Biochemist: What stands out at this site on TsaE, the tRNA threonylcarbamoyladenosine biosynthesis protein from a Bacteroidia bacterium?

Structural biologist: A lysine on the target's first strand, held by the heavy-chain CDR3 of our antibody Fv. All structures and binding effects here are computed, and none has been tested experimentally.

Biochemist: The target sequence is MESKLVYKNLDELPVVAEKILNFANGCKVFAFYGELGTGKTTIIKAICEYLHVTDQTSSPSFNILHEYVTQNNTPIYHFDFYRIKNLNEVYDLGFENYINGENYCFIEWPQNMEQLLDVKNVKIEINVEDEQRVLMLSL

The starting Fv is VH: DVQLQESGPGLVKPSQSLSLTCSVTGYSITSGVLWNWIRQFPGNKLEWMGYINNKGSTKYNPSLKNRVSITRDTSKNQFFLKLNSVTAEDTARYYCTRDLTGLDYWGQGTLVTVSA VL: DIVMTQSQKFMSTSVGDRVSITCKASQNIFNDVAWYQQKPGQSPKLLIYSASNRHTGVPDRFTGSGSGTDFTLTINNMKSEDLADYFCQQNLFVPLTFGAGTKLELK

In silico complex, binder last:
């Protein structure tokens, strides 16, 4: 299953977030691929806003894992694996417990730990073409 | 200055394969867009046949019953259509297109007639 | 498959008129509709993408509107060069699908 989404302006992000969640059809693990500056974090924050995130909780691993809380007190997990040096850092987080759980997981730089991403997930590849953000979605 | 141009035989016999080439200039087919084949039947109906994306992955219209394949040669900046087991109902004008925000660049189109 | 319905196969109009061409999707496609103009002997040309955004070089007399399932292409101050076939297309779900087209004719 594959889809293409395109946006240019940040005011389009609420509808982009809705389209991504609709494509996911209940899948809660999302892997974001793209070069630095393509807007991975921006899209993740837009999805979190659509899901009614109200707060961010502290995390001992705040450089790798960001935890958000929705208005219904449910957690959302945002992983950024840009700076990891080895897979032990991912194991030490207990990453497997998050992606096998029932809460949303948004993963930046999944190529740095691809072999550990062994569950069904929404793959999102982001490129910039002619000042447009082009998102290729696949399951 | 992006340009697309279709080429290939204009006449194909029933049960044979239709093969077309799209030559792209002014833009790399490996950039983050989709490269499509569209056909237009007598009577103007447009049908999407499939795409190949910037990484070589393909999607096809299920209505073509697995008769279609799309491939590419990145060194020549070309992508190709093959349609197997053609009938007279495959007579159409065939277009290659780029899909960024919509189908923003079209080739001139090439008429393919399927006739004995 | 998503069916795109252009209920008006032909529309009669005059130069200077405001013309509205409609398109209905068989299910919610958000704003993922594009509009194409095709003149005799030419390839289709993109006019509008994402329901309301004009493609580069398209005159501002062409406007698109709608969301969900109901979409409209409007031509303000119709010109003789605007006599053509117009197609809507959904760009959200595979297979990509087109409306049957609407032909603008002079009265």
């Amino acid at each position: 299953m594959e889809s293409k989404l395109v946006y240019k302006n940040l005011d389009e992000l609420p509808v982009v977030a809705e389209k991504i969640l609709n494509f996911a059809n209940g899948c809660k693990v999302f892997a974001f691929y793209g070069e630095l500056g393509t807007g991975k974090t921006t899209i993740i924050k837009a999805i979190c806003e659509y899901l009614h995130v109200t707060d961010q909780t502290s995390s001992p691993s705040f450089n790798i894992l960001h935890e958000y809380v929705t208005q219904n007190n449910t957690p959302i997990y945002h992983f950024d694996f840009y700076r990891i040096k080895n897979l032990n850092e991912v194991y030490d987080l207990g990453f497997e417990n998050y992606i096998n759980g029932e809460n949303y997981c948004f993963i930046e730089w999944p190529q740095n730990m691809e072999q550990l991403l062994d569950v069904k997930n929404v793959k999102i590849e982001i490129n910039v073409e002619d000042e447009q953000r082009v998102l290729m979605l696949s399951l | 200055d992006v340009q697309l141009q279709e080429s290939g035989p204009g006449l194909v016999k029933p049960s044979q394969s239709l093969s077309l080439t799209c030559s792209v200039t002014g833009y790399s087919i490996t950039s983050g867009v989709l490269w499509n084949w569209i056909r237009q039947f007598p009577g103007n109906k447009l049908e999407w046949m499939g795409y190949i994306n910037n990484k070589g992955s393909t999607k096809y219209n299920p209505s073509l019953k697995n008769r279609v394949s799309i491939t590419r040669d990145t060194s020549k900046n070309q992508f190709f259509l093959k349609l197997n087991s053609v009938t007279a109902e495959d007579t159409a004008r065939y277009y290659c297109t780029r899909d960024l925000t919509g189908l923003d660049y079209w080739g001139q189109g090439t008429l393919v007639t399927v006739s004995a | 498959d998503i069916v795109m319905t252009q209920s008006q196969k032909f529309m009669s109009t005059s130069v200077g008129d405001r013309v509205s061409i409609t398109c209905k999707a068989s299910q919610n496609i958000f704003n993922d509709v594009a509009w194409y103009q095709q003149k005799p002997g030419q390839s289709p040309k993109l006019l509008i993408y994402s329901a309301s955004n004009r493609h580069t070089g398209v005159p501002d007399r062409f406007t698109g509107s709608g969301s969900g399932t109901d979409f409209t292409l409007t031509i303000n101050n119709m010109k003789s060069e605007d006599l053509a076939d117009y197609f809507c297309q959904q760009n959200l779900f595979v297979p990509l699908t087109f409306g049957a087209g609407t032909k603008l004719e002079l009265k």

How do we refer to residues?

Structural biologist: Numbering is sequential along each chain. HC and LC mark the antibody's heavy and light chains, and unmarked residues are the target's. That lysine is Lys4, which forms a salt bridge with HC Asp99. Each round is compared with the incumbent, the best design so far.

Biochemist: Round one puts glutamate in place of LC Asn31, which hydrogen-bonds to Lys19, and tyrosine in place of LC Phe93, which grazes Asn22. Any predicted binding penalty?

Structural biologist: None; the model gives a bonus, and this becomes the incumbent. LC Glu31 forms a salt bridge with Lys19, while LC Tyr93 lies against Met1 and Ser3 and hydrogen-bonds to Asn22. The added charge and hydroxyl both find partners, so either could be responsible.

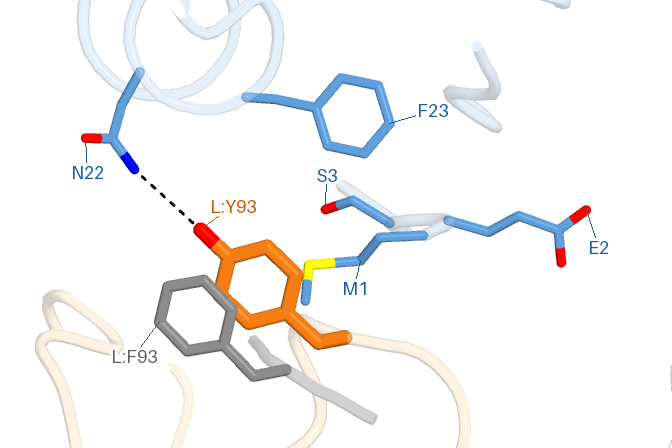
Tyrosine in place of LC Phe93 near Met1, Ser3 and Asn22, with the old side chain gray, the new one orange and target residues blue. Only one of the repeated predictions is pictured each time, with dashes for its possible hydrogen bonds; the description keeps to bonds found in a majority of the models.

Biochemist: Next, glutamate in place of that LC Tyr93, and isoleucine in place of LC Val94, which rests against Glu2 and pairs with its backbone. Does that raise, lower or preserve predicted binding?

Structural biologist: Lowers it. The tyrosine's contacts and the backbone pairing disappear, and both new residues only skim Glu2. Repulsion between the glutamates is plausible, but this round cannot separate the mutations.

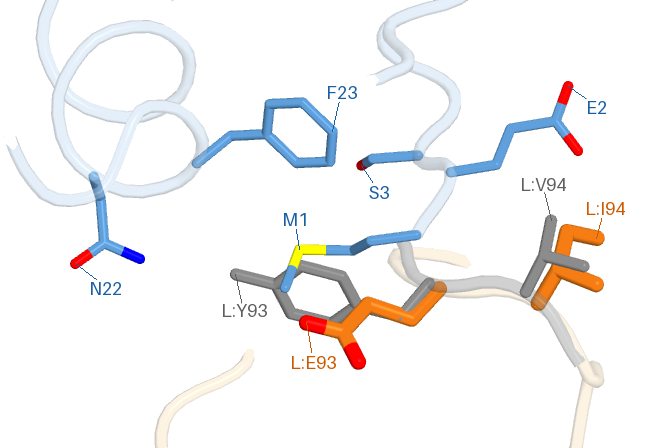
Glutamate in place of LC Tyr93 and isoleucine in place of LC Val94, with Glu2, Ser3 and Asn22.

Biochemist: Take asparagine in place of LC Asp32, a salt-bridge partner of Lys19, with valine in place of LC Tyr93, Asn22's partner. Stronger binder, weaker binder or no change?

Structural biologist: A far weaker binder, by prediction. The model cannot place the antibody reliably, so there are no new contacts to read. Losing a charge and an aromatic ring together may remove too much support.

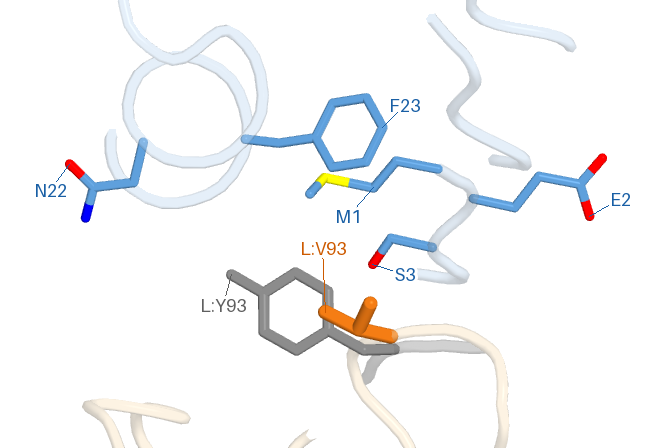
Valine in place of LC Tyr93, with Met1, Ser3 and Asn22.

Biochemist: LC Leu96 has no consistent contact with the target. Does tyrosine in its place help or hurt?

Structural biologist: It is predicted to hurt. The ring only brushes Lys4, and HC Leu100 gains contact with Asp130. Neither explains the loss.

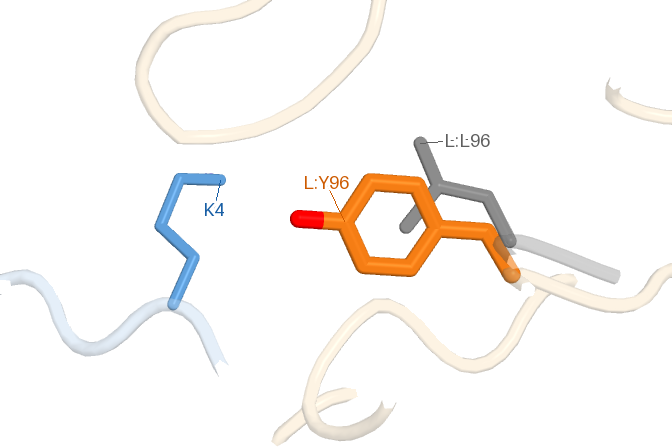
Tyrosine in place of LC Leu96, with Lys4.

Biochemist: Now isoleucine in place of LC Val94, Glu2's backbone partner, on its own. Is there a computed penalty?

Structural biologist: No, a bonus, and it joins the incumbent. The backbone hydrogen bond and packing with Glu2 persist, so the contacts give no clear reason. The result does point to LC Glu93 as the likely liability in round two.

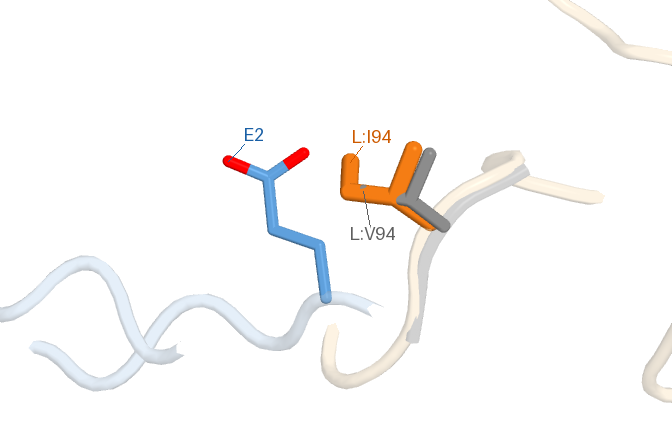
Isoleucine in place of LC Val94, with Glu2.

Biochemist: LC Leu92 hydrogen-bonds through its backbone to Ser3 and Lys4. Put arginine in its place, and serine in place of LC Tyr93, which touches Met1, Ser3 and Asn22. Is predicted binding raised, lowered or preserved?

Structural biologist: Lowered sharply. LC Arg92 keeps the backbone bonds and reaches Lys19 and Asn22, but LC Ser93 scarcely meets Glu2, and the heavy chain loses packing on Lys4 and Val6. The missing ring, or a positive charge beside Lys19, could outweigh the new contacts.

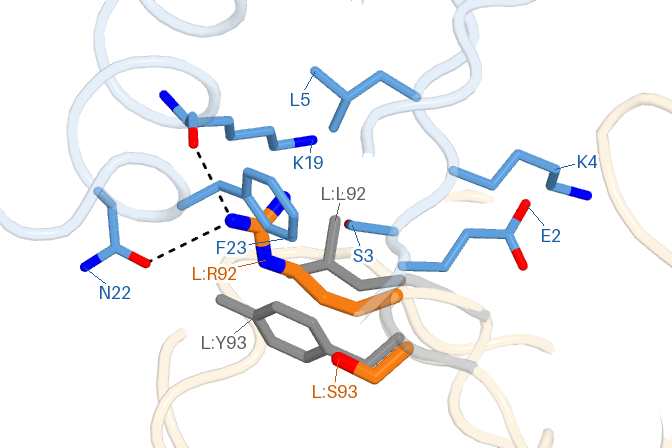
Arginine in place of LC Leu92 and serine in place of LC Tyr93, with Ser3, Lys4, Lys19 and Asn22.

Biochemist: How would you sort serine in place of LC Asp32, which pairs with Lys19: stronger, weaker or unchanged?

Structural biologist: Weaker in the model. Serine hardly reaches Lys19, and HC Thr101 slips off Val6. This lone mutation suggests the lysine needs that carboxylate even with LC Glu31 nearby, which also fits round three.

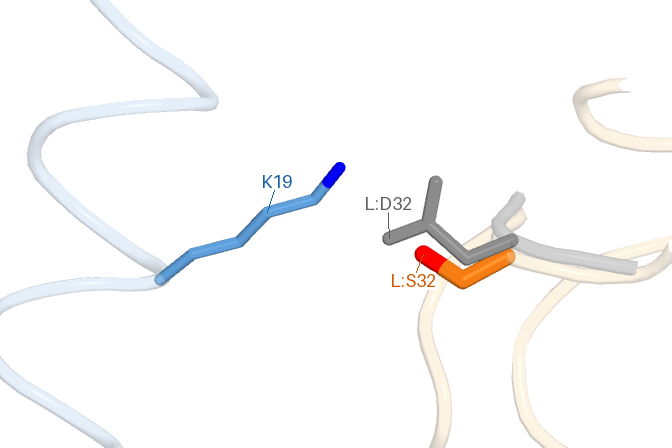
Serine in place of LC Asp32, with Lys19.

Biochemist: Try tyrosine in place of LC Asn91, which grazes Lys4, and methionine in place of LC Leu92, backbone-bonded to Ser3 and Lys4. Help or hurt?

Structural biologist: The prediction says it hurts badly. LC Met92 retains those bonds and adds packing on Lys19, and LC Tyr93 reaches Phe23, but LC Tyr91 gains nothing and HC Thr101 leaves Val6. Extra bulk may shift the loops, though neither mutation is isolated.

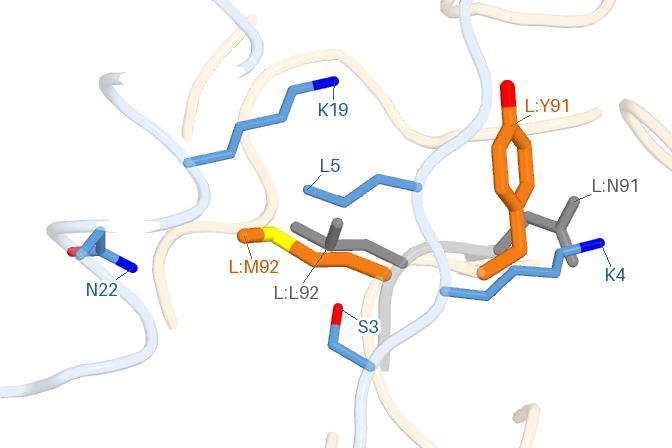
Tyrosine in place of LC Asn91 and methionine in place of LC Leu92, with Ser3, Lys4 and Lys19.

Biochemist: Any penalty expected from leucine in place of LC Pro95, which makes no lasting target contact?

Structural biologist: None, and no bonus either, so the incumbent stays. The leucine also sits clear of the target. LC Ile94 gains packing on Ser3 and Met136 while LC Tyr93 loses its bond to Asn22, perhaps an even trade.

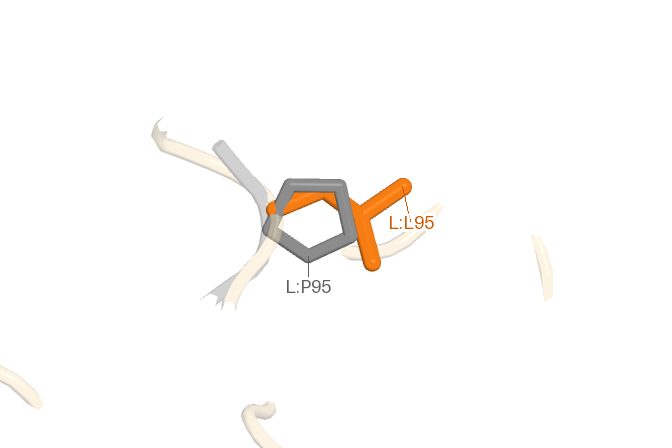
Leucine in place of LC Pro95, with no target residue close enough to draw.

Biochemist: And tyrosine in place of LC Ile94, which lies against Glu2 and bonds to its backbone? Does computed binding rise, fall or hold?

Structural biologist: It roughly holds, and isoleucine stays. Tyrosine keeps the backbone bond and spreads over Ser3, Lys4 and Met136. There seems to be room for a ring, but no reward for the wider contact.

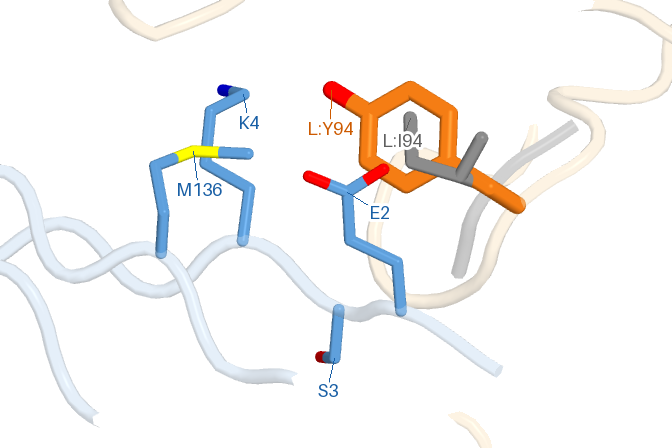
Tyrosine in place of LC Ile94, with Glu2, Ser3, Lys4 and Met136.

Biochemist: Which bin for phenylalanine in place of HC Leu34, which leans on Lys4: stronger, weaker or no change?

Structural biologist: Essentially no predicted change, so it is not kept. The ring adds Val134 and Met136, but HC Leu100 loses its backbone bond to Lys4, and hydrogen bonds reshuffle around Glu129 and Asp130. Gains and losses may cancel.

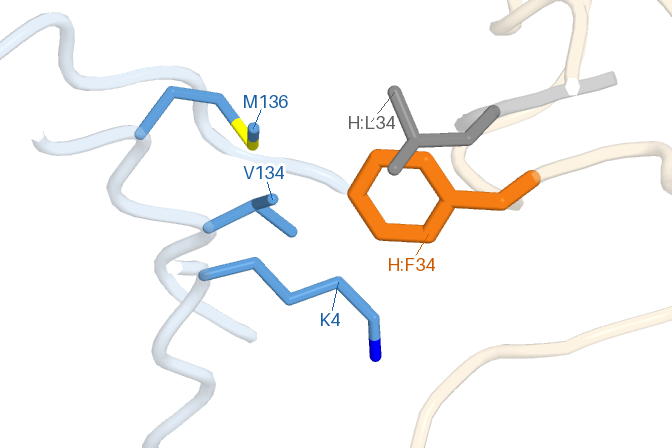
Phenylalanine in place of HC Leu34, with Lys4, Val134 and Met136.

Biochemist: Consider isoleucine in place of HC Lys59, which contacts Glu2, and histidine in place of HC Leu100, which bonds to Lys4 through its backbone and rests on Gln132. Does that help or hurt?

Structural biologist: It hurts greatly in the model. HC Ile59 still meets Glu2, but HC His100 only skims Asp130 and Gln132. The bond to Lys4 goes, as do heavy-chain contacts with Glu129 and Val6. Histidine may unseat the loop, though losing a positive charge near Glu2 could also matter.

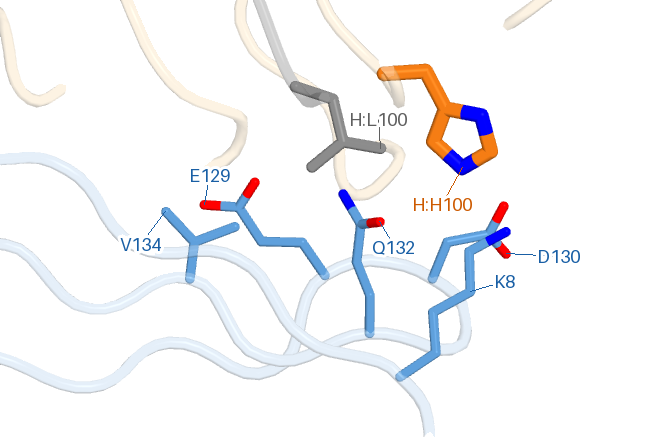
Histidine in place of HC Leu100, with Glu129, Asp130 and Gln132.

Biochemist: Now isoleucine in place of HC Val33, which lies against Glu129, and arginine in place of HC Thr101, which lies against Val6. Any predicted cost?

Structural biologist: None; it is a gain, and both enter the incumbent. Both contacts survive, and HC Arg101 adds a salt bridge with Glu12 and a hydrogen bond to Gln132. Its reach and charge offer a likely explanation, but the isoleucine may contribute too.

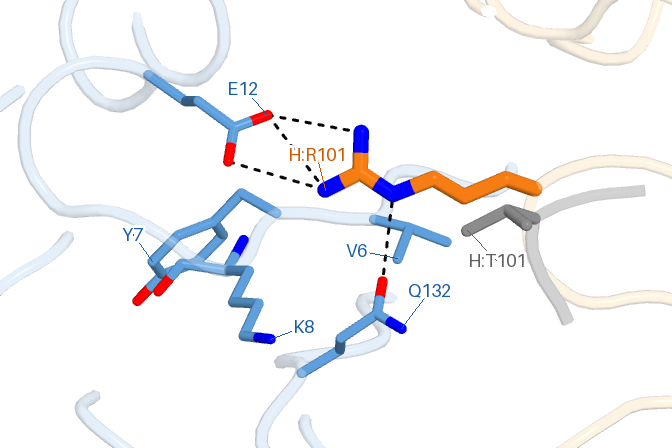
Arginine in place of HC Thr101, with Val6, Glu12 and Gln132.

Biochemist: What about serine in place of LC Asn91, at the fringe of Lys4, with methionine in place of LC Leu92, the backbone partner of Ser3 and Lys4? Is expected binding raised, lowered or preserved?

Structural biologist: Lowered. LC Ser91 stays marginal, while LC Met92 keeps the backbone bonds and packs against Leu5 and Lys19. The contacts do not account for the drop. Methionine is shared with round eight, making it a suspect, but LC Asn91 is replaced both times too.

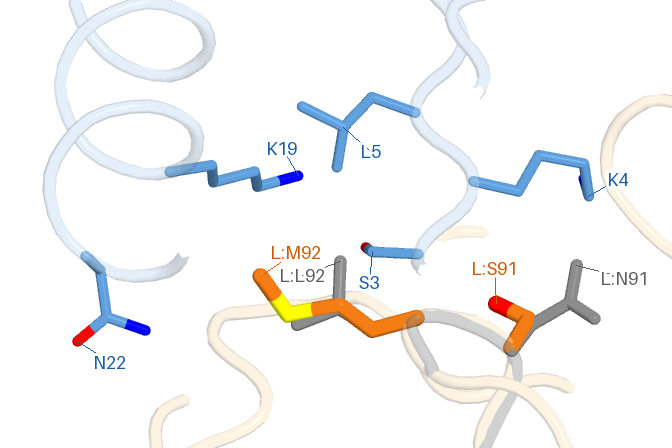
Serine in place of LC Asn91 and methionine in place of LC Leu92, with Lys4, Leu5 and Lys19.

Biochemist: Sort asparagine in place of HC Ser31, which brushes Glu129, with phenylalanine in place of LC Leu92, bonded to Ser3 and Lys4. Stronger, weaker or the same?

Structural biologist: A weaker predicted binder. HC Asn31 remains peripheral. LC Phe92 keeps the backbone bonds and covers Ser3, Leu5 and Lys19, but LC Tyr93 loses Ser3 and Asn22. The new ring may displace its neighbor, although the paired mutation leaves that uncertain.

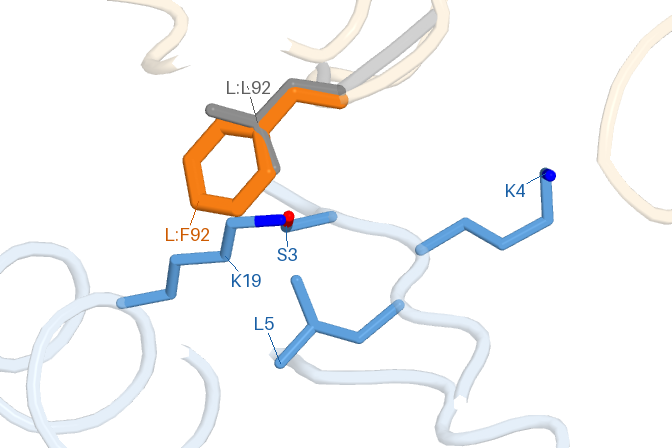
Phenylalanine in place of LC Leu92, with Ser3, Lys4, Leu5 and Lys19.

Biochemist: Which design comes out best overall?

Structural biologist: The one from round thirteen, carrying LC Glu31, LC Tyr93, LC Ile94, HC Ile33 and HC Arg101. It is predicted to bind far better than the start, with a confidently modeled interface.

Its sequence is VH: DVQLQESGPGLVKPSQSLSLTCSVTGYSITSGILWNWIRQFPGNKLEWMGYINNKGSTKYNPSLKNRVSITRDTSKNQFFLKLNSVTAEDTARYYCTRDLRGLDYWGQGTLVTVSA VL: DIVMTQSQKFMSTSVGDRVSITCKASQNIFEDVAWYQQKPGQSPKLLIYSASNRHTGVPDRFTGSGSGTDFTLTINNMKSEDLADYFCQQNLYIPLTFGAGTKLELK

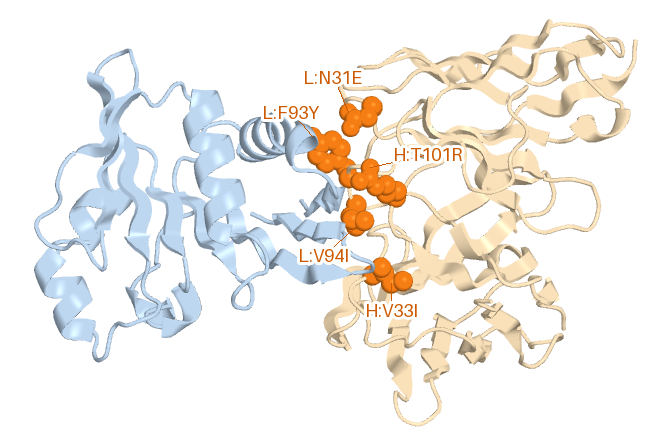
The whole final complex, with the target pale blue, the antibody pale orange and side chains that differ from the start as orange spheres.

Biochemist: So what does this target want from a binder?

Structural biologist: The predictions favor backbone pairing with Glu2 and Lys4 through LC Ile94 and LC Leu92, surrounded by complementary charges. Lys19 takes acids at LC positions 31 and 32, with the clearest evidence for LC Asp32. Lys4 is held by HC Asp99 and the backbone of HC Leu100, and Glu12 suits a long, positive side chain at HC position 101. Aromatics complete the interface: LC Tyr93 by Ser3 and Asn22, LC Phe30 on the helix, HC Tyr51 at Glu2 and HC Tyr27 at Glu129.

They disfavor neutralizing LC Asp32, putting tyrosine at LC position 96, or trading LC Tyr93 for something small or acidic. Every design replacing LC Leu92 or HC Leu100 also does worse, though always with another mutation present. Larger rings at LC position 94 and HC position 34 touch more of the target without improving predicted binding.